Scientist: The surface this nanobody covers takes in a helical stretch, a loop and neighbouring strands of a putative quinol monooxygenase from an unclassified Amnibacterium.

The target is: MTSGEAVTLLVTLQAGAGSGNRLRDELATLAALSRADPGCVRYDVLEDLQVRDRFVLWEEWLDEASLVDHNTKPHVARFLEVAAALSAVPMEVQRLRRSA

The starting nanobody is: QVQLVESGGGLVQAGGSLRLSCAASESISSLYSVGWFRQAPGPEREFVATIAISIGVAYYRNSVKGRFTISRDNAKNTVYLQMNNMKPEDTAVYYCAASRELAFSRPENYDYWGQGTQVTVSS

In silico complex, binder last:
């Protein structure tokens, strides 16, 4: 049985030199497609105001099963390839639970 | 309970090459991410590389890009780290790690860990 607990993710990405606009556009495409995935509660792209070309994905999923299903989608696979090419460092994922 | 066993560590001269293997006790297709971390004397395990098993996309620490290649062989339930042009600073215990979820550079996102294999690069 899945826990049924919502899953919150913060995913941090840093574009490599000259890749910021391209990464921003790819993140926007990913977010638009991901919002349609079953169980997606939130999928926002945020830009860091102090670090150039740094982005944060703020995701919320109804449960672990919805997130697992999302991670099987072609648009996620495509983005992982793009992120590997455009990022200065590998992205970081924080798994979080809403506590307040 | 996935068990991971590293092999292929040893002594290599600077500029040399070494290939590490990480054998999994079950099909690696059940894992989303498999990666390598390393630990020199000190408290932190440093990210080296990870691969998303289903699509074969790899991510690297910047200092190893172009020198190290991570790959997988699903038929052998094994992930490899090919280390070329090795430097004394690559000296460390190398750990294989795996997750059933998407994971990258943060060791706390990996649920399964091997026991480690020593790699020593002499000048």
């Amino acid at each position: 049985m899945t826990s049924g607990e919502a899953v919150t993710l913060l995913v941090t990405l840093q574009a490599g030199a000259g890749s910021g606009n391209r990464l921003r556009d790819e993140l926007a495409t990913l977010a638009a497609l991901s919002r349609a995935d079953p169980g997606c509660v939130r999928y926002d792209v945020l830009e860091d105001l102090q670090v150039r070309d740094r982005f944060v994905l703020w995701e919320e999923w109804l449960d672990e099963a919805s997130l697992v299903d999302h991670n099987t989608k072609p648009h996620v696979a495509r983005f992982l390839e793009v992120a590997a090419a455009l990022s200065a460092v590998p992205m970081e994922v924080q798994r979080l639970r809403r506590s307040a | 309970q996935v068990q991971l066993v590293e092999s292929g560590g040893g002594l290599v001269q600077a500029g040399g090459s070494l290939r590490l293997s990480c054998a999994a006790s079950e099909s690696i297709s059940s894992l989303y991410s498999v990666g390598w971390f390393r630990q020199a004397p000190g408290p932190e395990r440093e990210f080296v590389a990870t691969i998303a098993i289903s699509i074969g996309v790899a991510y690297y620490r910047n200092s190893v890009k172009g020198r190290f290649t991570i790959s997988r062989d699903n038929a052998k339930n094994t992930v490899y780290l090919q280390m070329n042009n090795m430097k004394p600073e690559d000296t460390a215990v190398y750990y294989c790690a795996a997750s059933r979820e998407l994971a990258f550079s943060r060791p706390e996102n990996y649920d399964y860990w091997g026991q480690g294999t020593q790699v020593t690069v002499s000048s």

How does it sit, numbering each chain sequentially rather than by an antibody scheme?

Colleague: All the structures and outcomes here are computed, and none is a laboratory measurement. The binder's CDR2 lies along the target helix carrying Ala77, Leu80 and Ala84, while CDR3 reaches the strand from Glu92 to Arg95. Framework residues Phe47 and Asn62 meet the target loop at Pro90 and Ala88. Each design is built on the incumbent, the best so far, and compared with it.

Scientist: What does Tyr32Leu + Tyr59Leu + Ser105Phe do to the starting binder?

Colleague: The modelled interaction gets much weaker, and no reliable pose emerges. Tyr32 in CDR1 hydrogen-bonds to the backbone of target Asn71. Tyr59 in CDR2 does the same with Leu80, while resting against Ala84, Pro90 and Met91. Leucine can make neither side-chain bond, and phenylalanine adds bulk where CDR3's Ser105 only grazes the target. Any of these could be responsible.

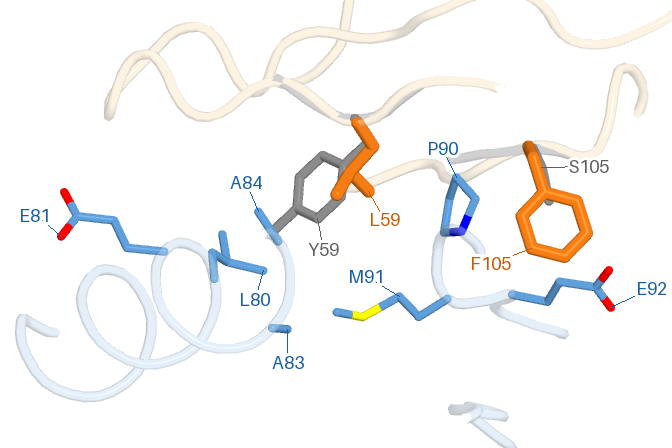
Tyr59Leu + Ser105Phe near target Leu80, Ala84 and Pro90, with old side chains gray, new ones orange and target residues blue. Each close-up shows one of several predicted models, with close polar atoms joined by dashes; a bond that most other predictions lack is treated as absent in the text.

Scientist: And Val57Arg alone?

Colleague: It is a far poorer predicted binder. Val57 in CDR2 packs against target Glu81, so a salt bridge might seem within reach, but the model cannot place the variant with confidence. The spot may suit a compact nonpolar group better than a long charged one.

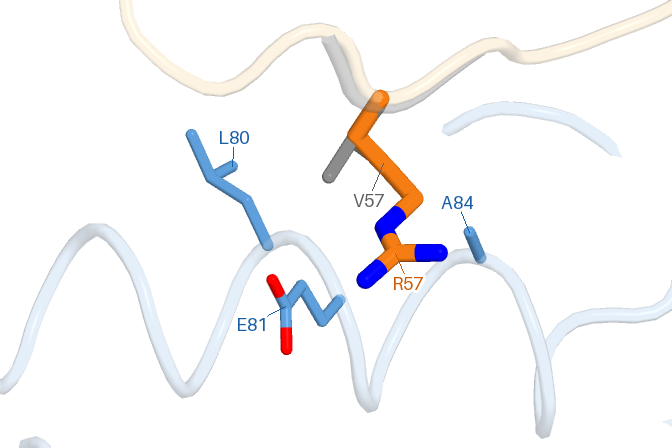
Val57Arg beside target Leu80, Glu81 and Ala84.

Scientist: How about Tyr32His + Ile55Thr?

Colleague: That pair is predicted to be very damaging, leaving the pose uncertain. Histidine may be too short to reproduce Tyr32's bond to target Asn71. Threonine brings a hydroxyl to the nonpolar contact that CDR2's Ile55 makes with Ala77 and Leu80. The two effects can't be separated.

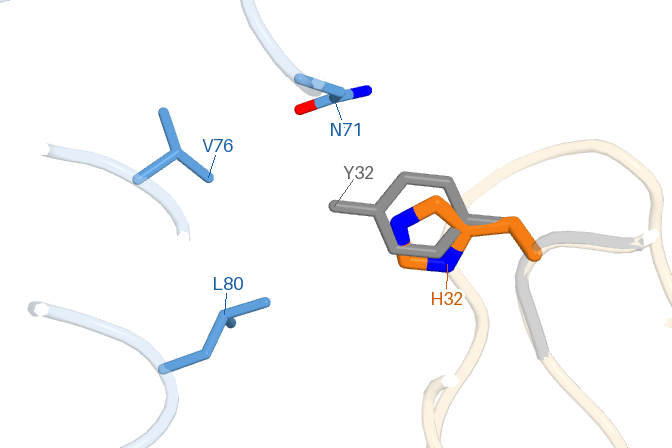
Tyr32His with target Asn71, Val76 and Leu80.

Scientist: What happens with Tyr59Lys + Arg106Asn?

Colleague: Predicted binding weakens sharply, with no dependable placement. Lysine swaps the ring at 59 for a flexible, charged chain facing a largely nonpolar patch. In CDR3, Arg106 lies against target Glu92, and asparagine gives up both its reach and its complementary charge.

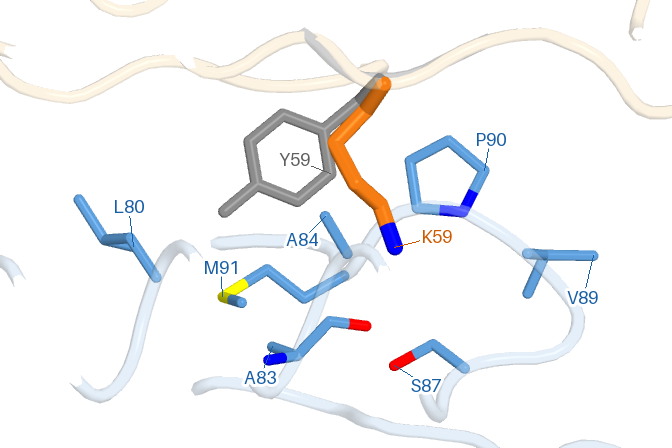
Tyr59Lys near target Leu80, Ala84, Pro90 and Met91.

Scientist: Take Ile55Thr + Tyr59Arg + Leu102Val.

Colleague: The modelled interaction is much weaker, and the binder finds no settled position. All three original residues, including Leu102 in CDR3, pack against target Leu80. Making one polar, one charged and one shorter plausibly erodes that shared hydrophobic contact.

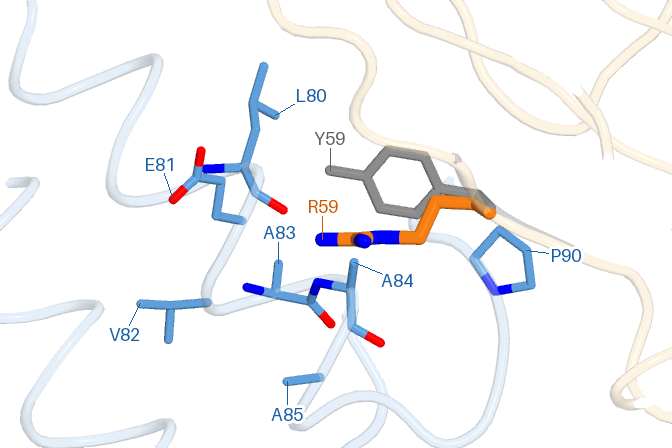
Tyr59Arg with target Leu80, Ala83, Ala84 and Pro90.

Scientist: What about Ile55Val?

Colleague: It is a better predicted binder and becomes the incumbent. Valine keeps the contact with target Ala77 but lets go of Leu80, which binder Tyr32 now packs against. Binder Glu101 also stops packing on Arg95, though the two pair by charge. Trimming a carbon while staying nonpolar may let the loops settle more comfortably, but the contacts don't clearly explain the gain.

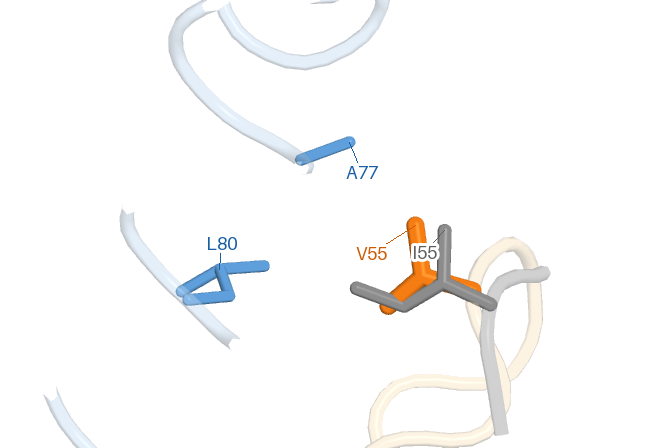
Ile55Val beside target Ala77 and Leu80.

Scientist: With Val55 in place, how does Ala52Ile + Val57Tyr + Ser105Ile fare?

Colleague: The set is predicted to be severely damaging, and no trustworthy pose remains. Ala52 in CDR2 only brushes target Leu80, Val57 rests on Glu81, and Ser105 skims Pro90, Met91 and Glu92. Every edit adds bulk, so crowding is plausible, but I can't say where.

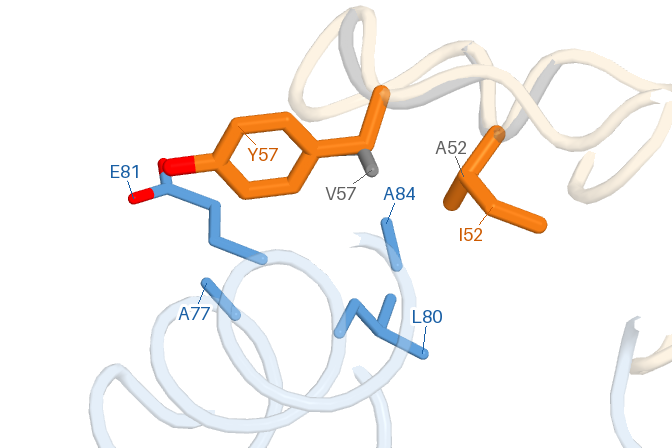
Val57Tyr + Ala52Ile near target Ala77, Leu80, Glu81 and Ala84.

Scientist: And within CDR3, Arg100Asp + Glu101Trp + Ser105Tyr?

Colleague: That gives a much poorer predicted binder, with its placement unresolved. Glu101 sits near the like charge of target Glu64, but also forms a salt bridge with Arg95, which tryptophan cannot do. Arg100 has no consistent target contact, though reversing its charge could affect the loop. Tyrosine again puts a large group at 105.

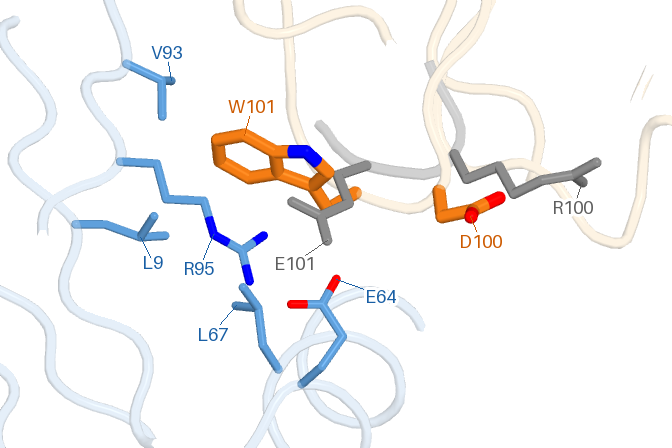
Glu101Trp + Arg100Asp with target Glu64, Val93 and Arg95.

Scientist: What does Val57Lys do?

Colleague: The modelled interaction gets far weaker, and the pose is unreliable, as with arginine. Both positive residues have now been tested alone in place of the valine touching target Glu81. I infer that valine's compact shape matters more than an opportunity to pair charges.

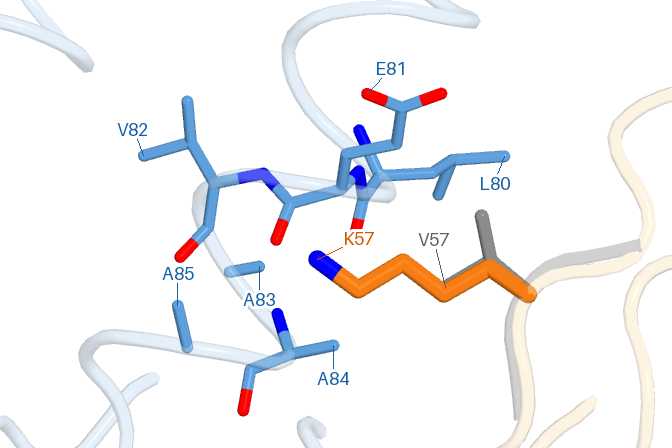
Val57Lys beside target Leu80, Glu81 and Ala84.

Scientist: And Tyr59Val?

Colleague: This single edit is predicted to be highly damaging, with no convincing pose. The incumbent's Tyr59 bonds to the backbone of target Leu80 and spans Ala84 and Pro90. Valine lacks both the hydroxyl and the ring, so being nonpolar is apparently not enough here.

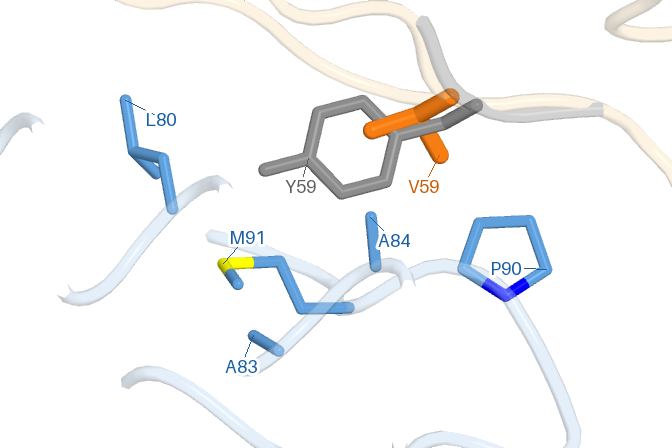
Tyr59Val with target Leu80, Ala84 and Pro90.

Scientist: How does Tyr59Arg + Asn109Leu come out?

Colleague: It is a far poorer predicted binder, which the model can't position reliably. Arginine again brings charge to the patch at target Ala84 and Pro90. Leucine replaces CDR3's Asn109, which hydrogen-bonds to the backbone of Val93, with a side chain that has no polar group. Either could be costly.

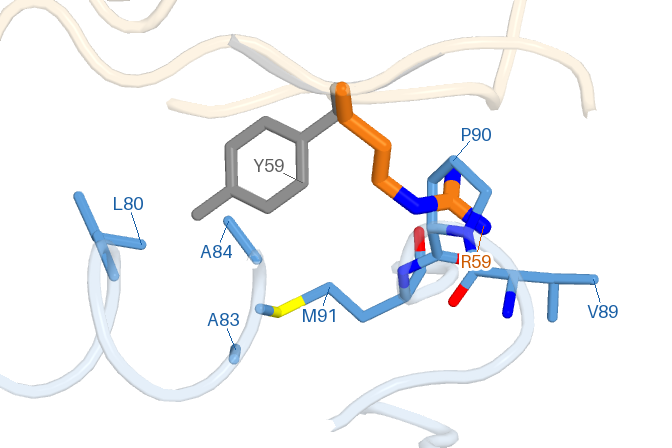
Tyr59Arg near target Leu80, Ala84, Pro90 and Met91.

Scientist: Consider Ala52Ile + Tyr59Phe + Arg106Lys.

Colleague: The modelled interaction gets stronger, and this becomes the incumbent. Phe59 loses the hydrogen bond to target Leu80 but keeps Ala84 and Pro90 and adds Ala83 and Met91. Ile52 now packs on Leu80, while binder Tyr32 and Leu102 release it. Lys106 stays against Glu92, without arginine's bond to the Val93 backbone. Better nonpolar packing may outweigh the lost bonds, though no edit can claim the credit alone. The ring at 59 seems to matter more than its hydroxyl.

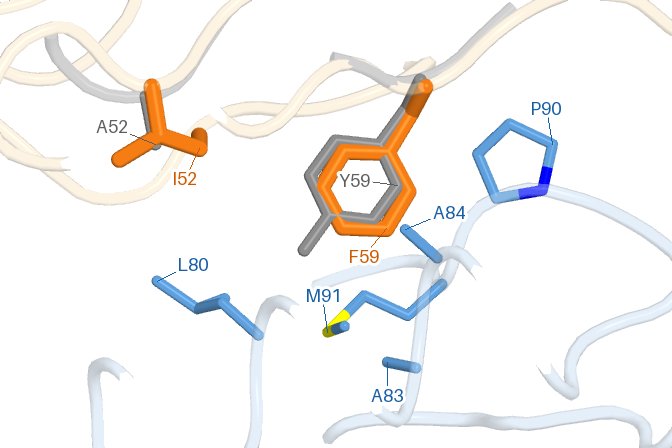
Tyr59Phe + Ala52Ile with target Leu80, Ala83, Ala84, Pro90 and Met91.

Scientist: From there, what about Leu102Phe + Asn109Lys?

Colleague: The pair is predicted to be advantageous, and both edits are carried forward. Leu102 only grazes target Leu9, Asn71 and Val93, whereas Phe102 packs against those and Leu67, apparently filling a mostly nonpolar hollow between helix and strands. Lys109 preserves the bond to the Val93 backbone. Binder Ser105 gains packing on Pro90, while Ile52 and Phe104 ease off Leu80. The new ring is the likelier cause, but it isn't tested alone.

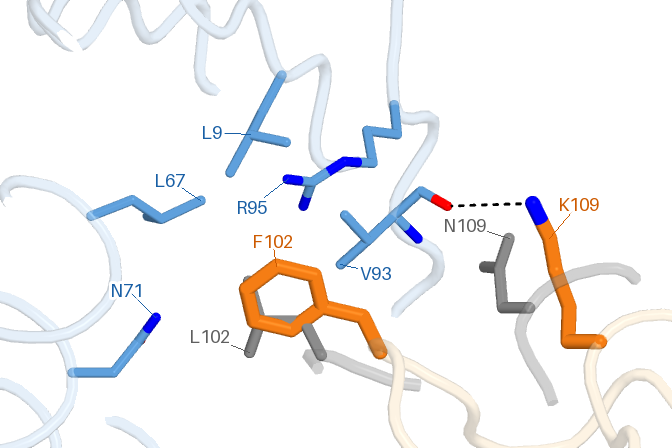
Leu102Phe + Asn109Lys with target Leu9, Leu67, Asn71, Val93 and Arg95.

Scientist: What comes of Val55Leu + Phe59Ser + Phe104Trp?

Colleague: Predicted binding gets much weaker, and the pose becomes doubtful. Serine removes the ring covering target Ala83, Ala84 and Pro90. The other edits enlarge residues already in contact, Val55 with Ala77 and CDR3's Phe104 with Met91. Lost packing, crowding or both could explain it.

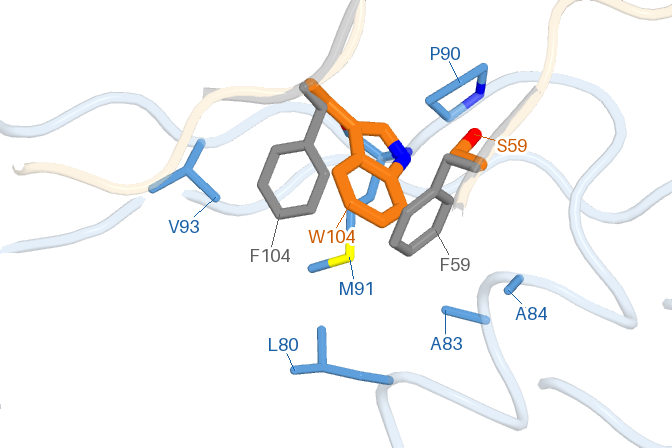
Phe104Trp + Phe59Ser near target Ala83, Ala84, Pro90 and Met91.

Scientist: And Val57Arg + Phe59Val?

Colleague: That is a much poorer predicted binder, lacking a credible pose. The incumbent's Val57 touches target Leu80 as well as Glu81, and Phe59 bridges helix and loop. Arginine at 57 and valine at 59 each fared badly alone in earlier designs, probably for the same reasons of shape.

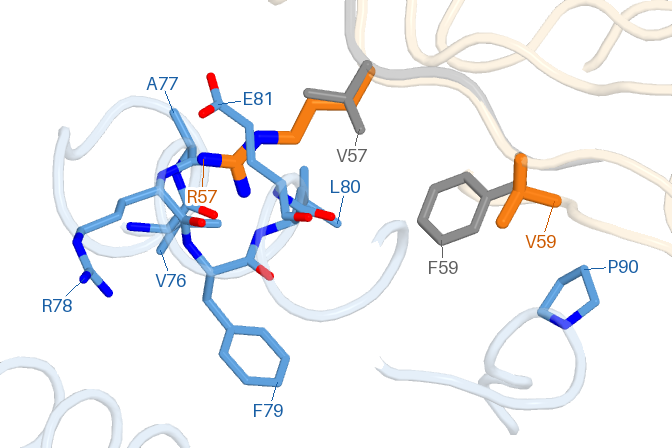
Val57Arg + Phe59Val with target Leu80, Glu81 and Pro90.

Scientist: How about Tyr32Leu + Phe102Gly?

Colleague: Together they are predicted to be very damaging, and the binder has no clear placement. Tyr32 by now only brushes target Leu80, while Phe102 sits among Leu9, Leu67, Asn71 and Val93. Glycine would empty that hollow and could loosen CDR3, so I suspect it more, without ruling out the edit at 32.

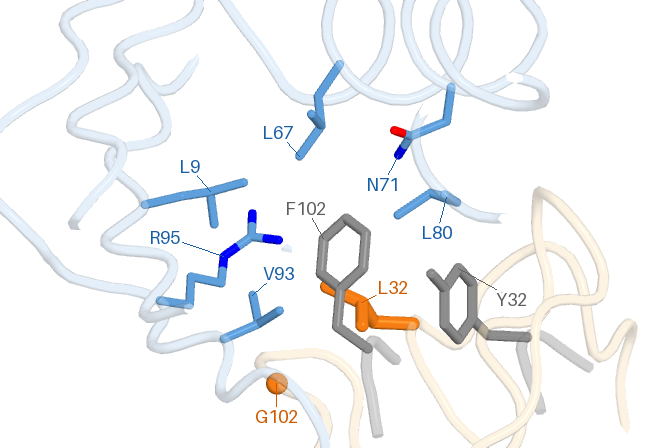
Phe102Gly + Tyr32Leu near target Leu9, Leu67, Asn71, Leu80 and Val93.

Scientist: What does Ala58Gly + Phe102Leu + Ser105Gly do?

Colleague: The modelled interaction gets far weaker, although there is a pose to inspect. Leu102 makes no lasting target contact, and Gly105 loses serine's contact with Pro90. Gly58 in CDR2 just grazes Ala84, as alanine did. Binder Phe104 picks up Pro90, but Val57 leaves Leu80 and the salt bridge from Glu101 to Arg95 disappears. This fits a need for the ring at 102, though the glycines may contribute by making the loops floppier.

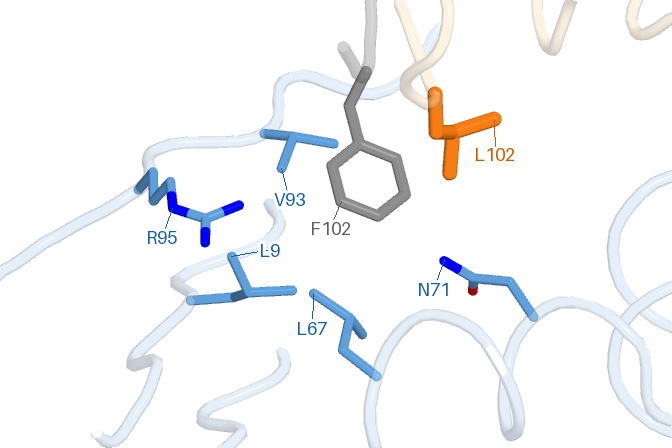
Phe102Leu with target Leu9, Leu67, Asn71, Val93 and Arg95.

Scientist: And Ile52Tyr + Phe59Tyr + Ser105Phe?

Colleague: It is a far poorer predicted binder, with no secure pose. Tyrosine at 59 was accommodated in earlier incumbents, so suspicion falls more on the new rings at 52, close to target Leu80, and at 105, where serine already touches Pro90. Both may be short of room.

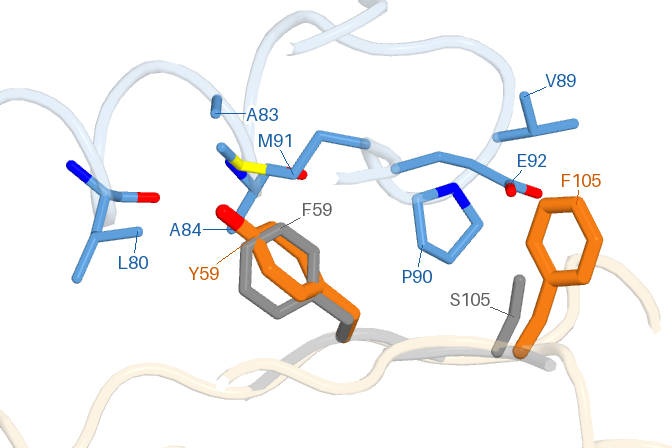
Phe59Tyr + Ser105Phe near target Ala83, Ala84, Pro90 and Glu92.

Scientist: So which design is best overall?

Colleague: The one carrying Ala52Ile + Ile55Val + Tyr59Phe + Leu102Phe + Arg106Lys + Asn109Lys. It is a far better predicted binder than the start, with a confidently modelled interface.

Its sequence is: QVQLVESGGGLVQAGGSLRLSCAASESISSLYSVGWFRQAPGPEREFVATIIISVGVAFYRNSVKGRFTISRDNAKNTVYLQMNNMKPEDTAVYYCAASREFAFSKPEKYDYWGQGTQVTVSS

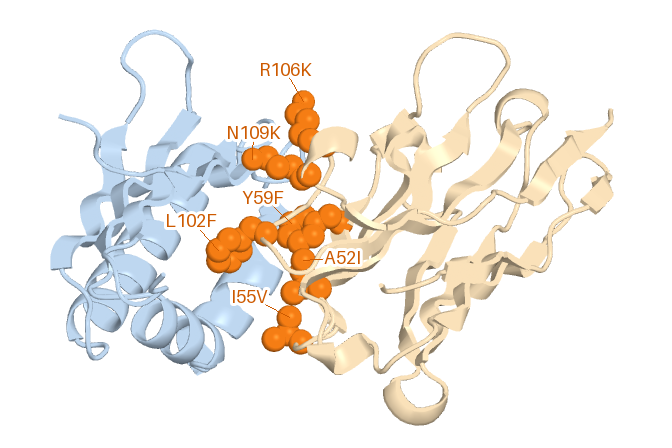
The whole final complex, with the target pale blue, the binder pale orange and side chains that differ from the start as orange spheres.

Scientist: What does this target want from a binder?

Colleague: The predictions favor aromatic rings in two places: binder Phe59 across target Ala83, Ala84 and Pro90, and Phe102 among Leu9, Leu67, Asn71 and Val93. Along the helix they favor compact nonpolar residues, Val55 against Ala77 and Val57 against Leu80 and Glu81. Binder Phe47 and Ser105 rest on Pro90, and Phe104 on Met91.

Polar contacts complete the modelled interface. Binder Glu101 pairs with target Arg95 and Lys106 with Glu92, while Asn62 and Lys109 bond to the backbones of Ala88 and Val93.

The predictions argue most directly against a long positive side chain at 57, despite the neighbouring glutamate, and against losing the ring at 59. They also disfavor shrinking 102 or putting bulk at 105, though those edits only ever came with others.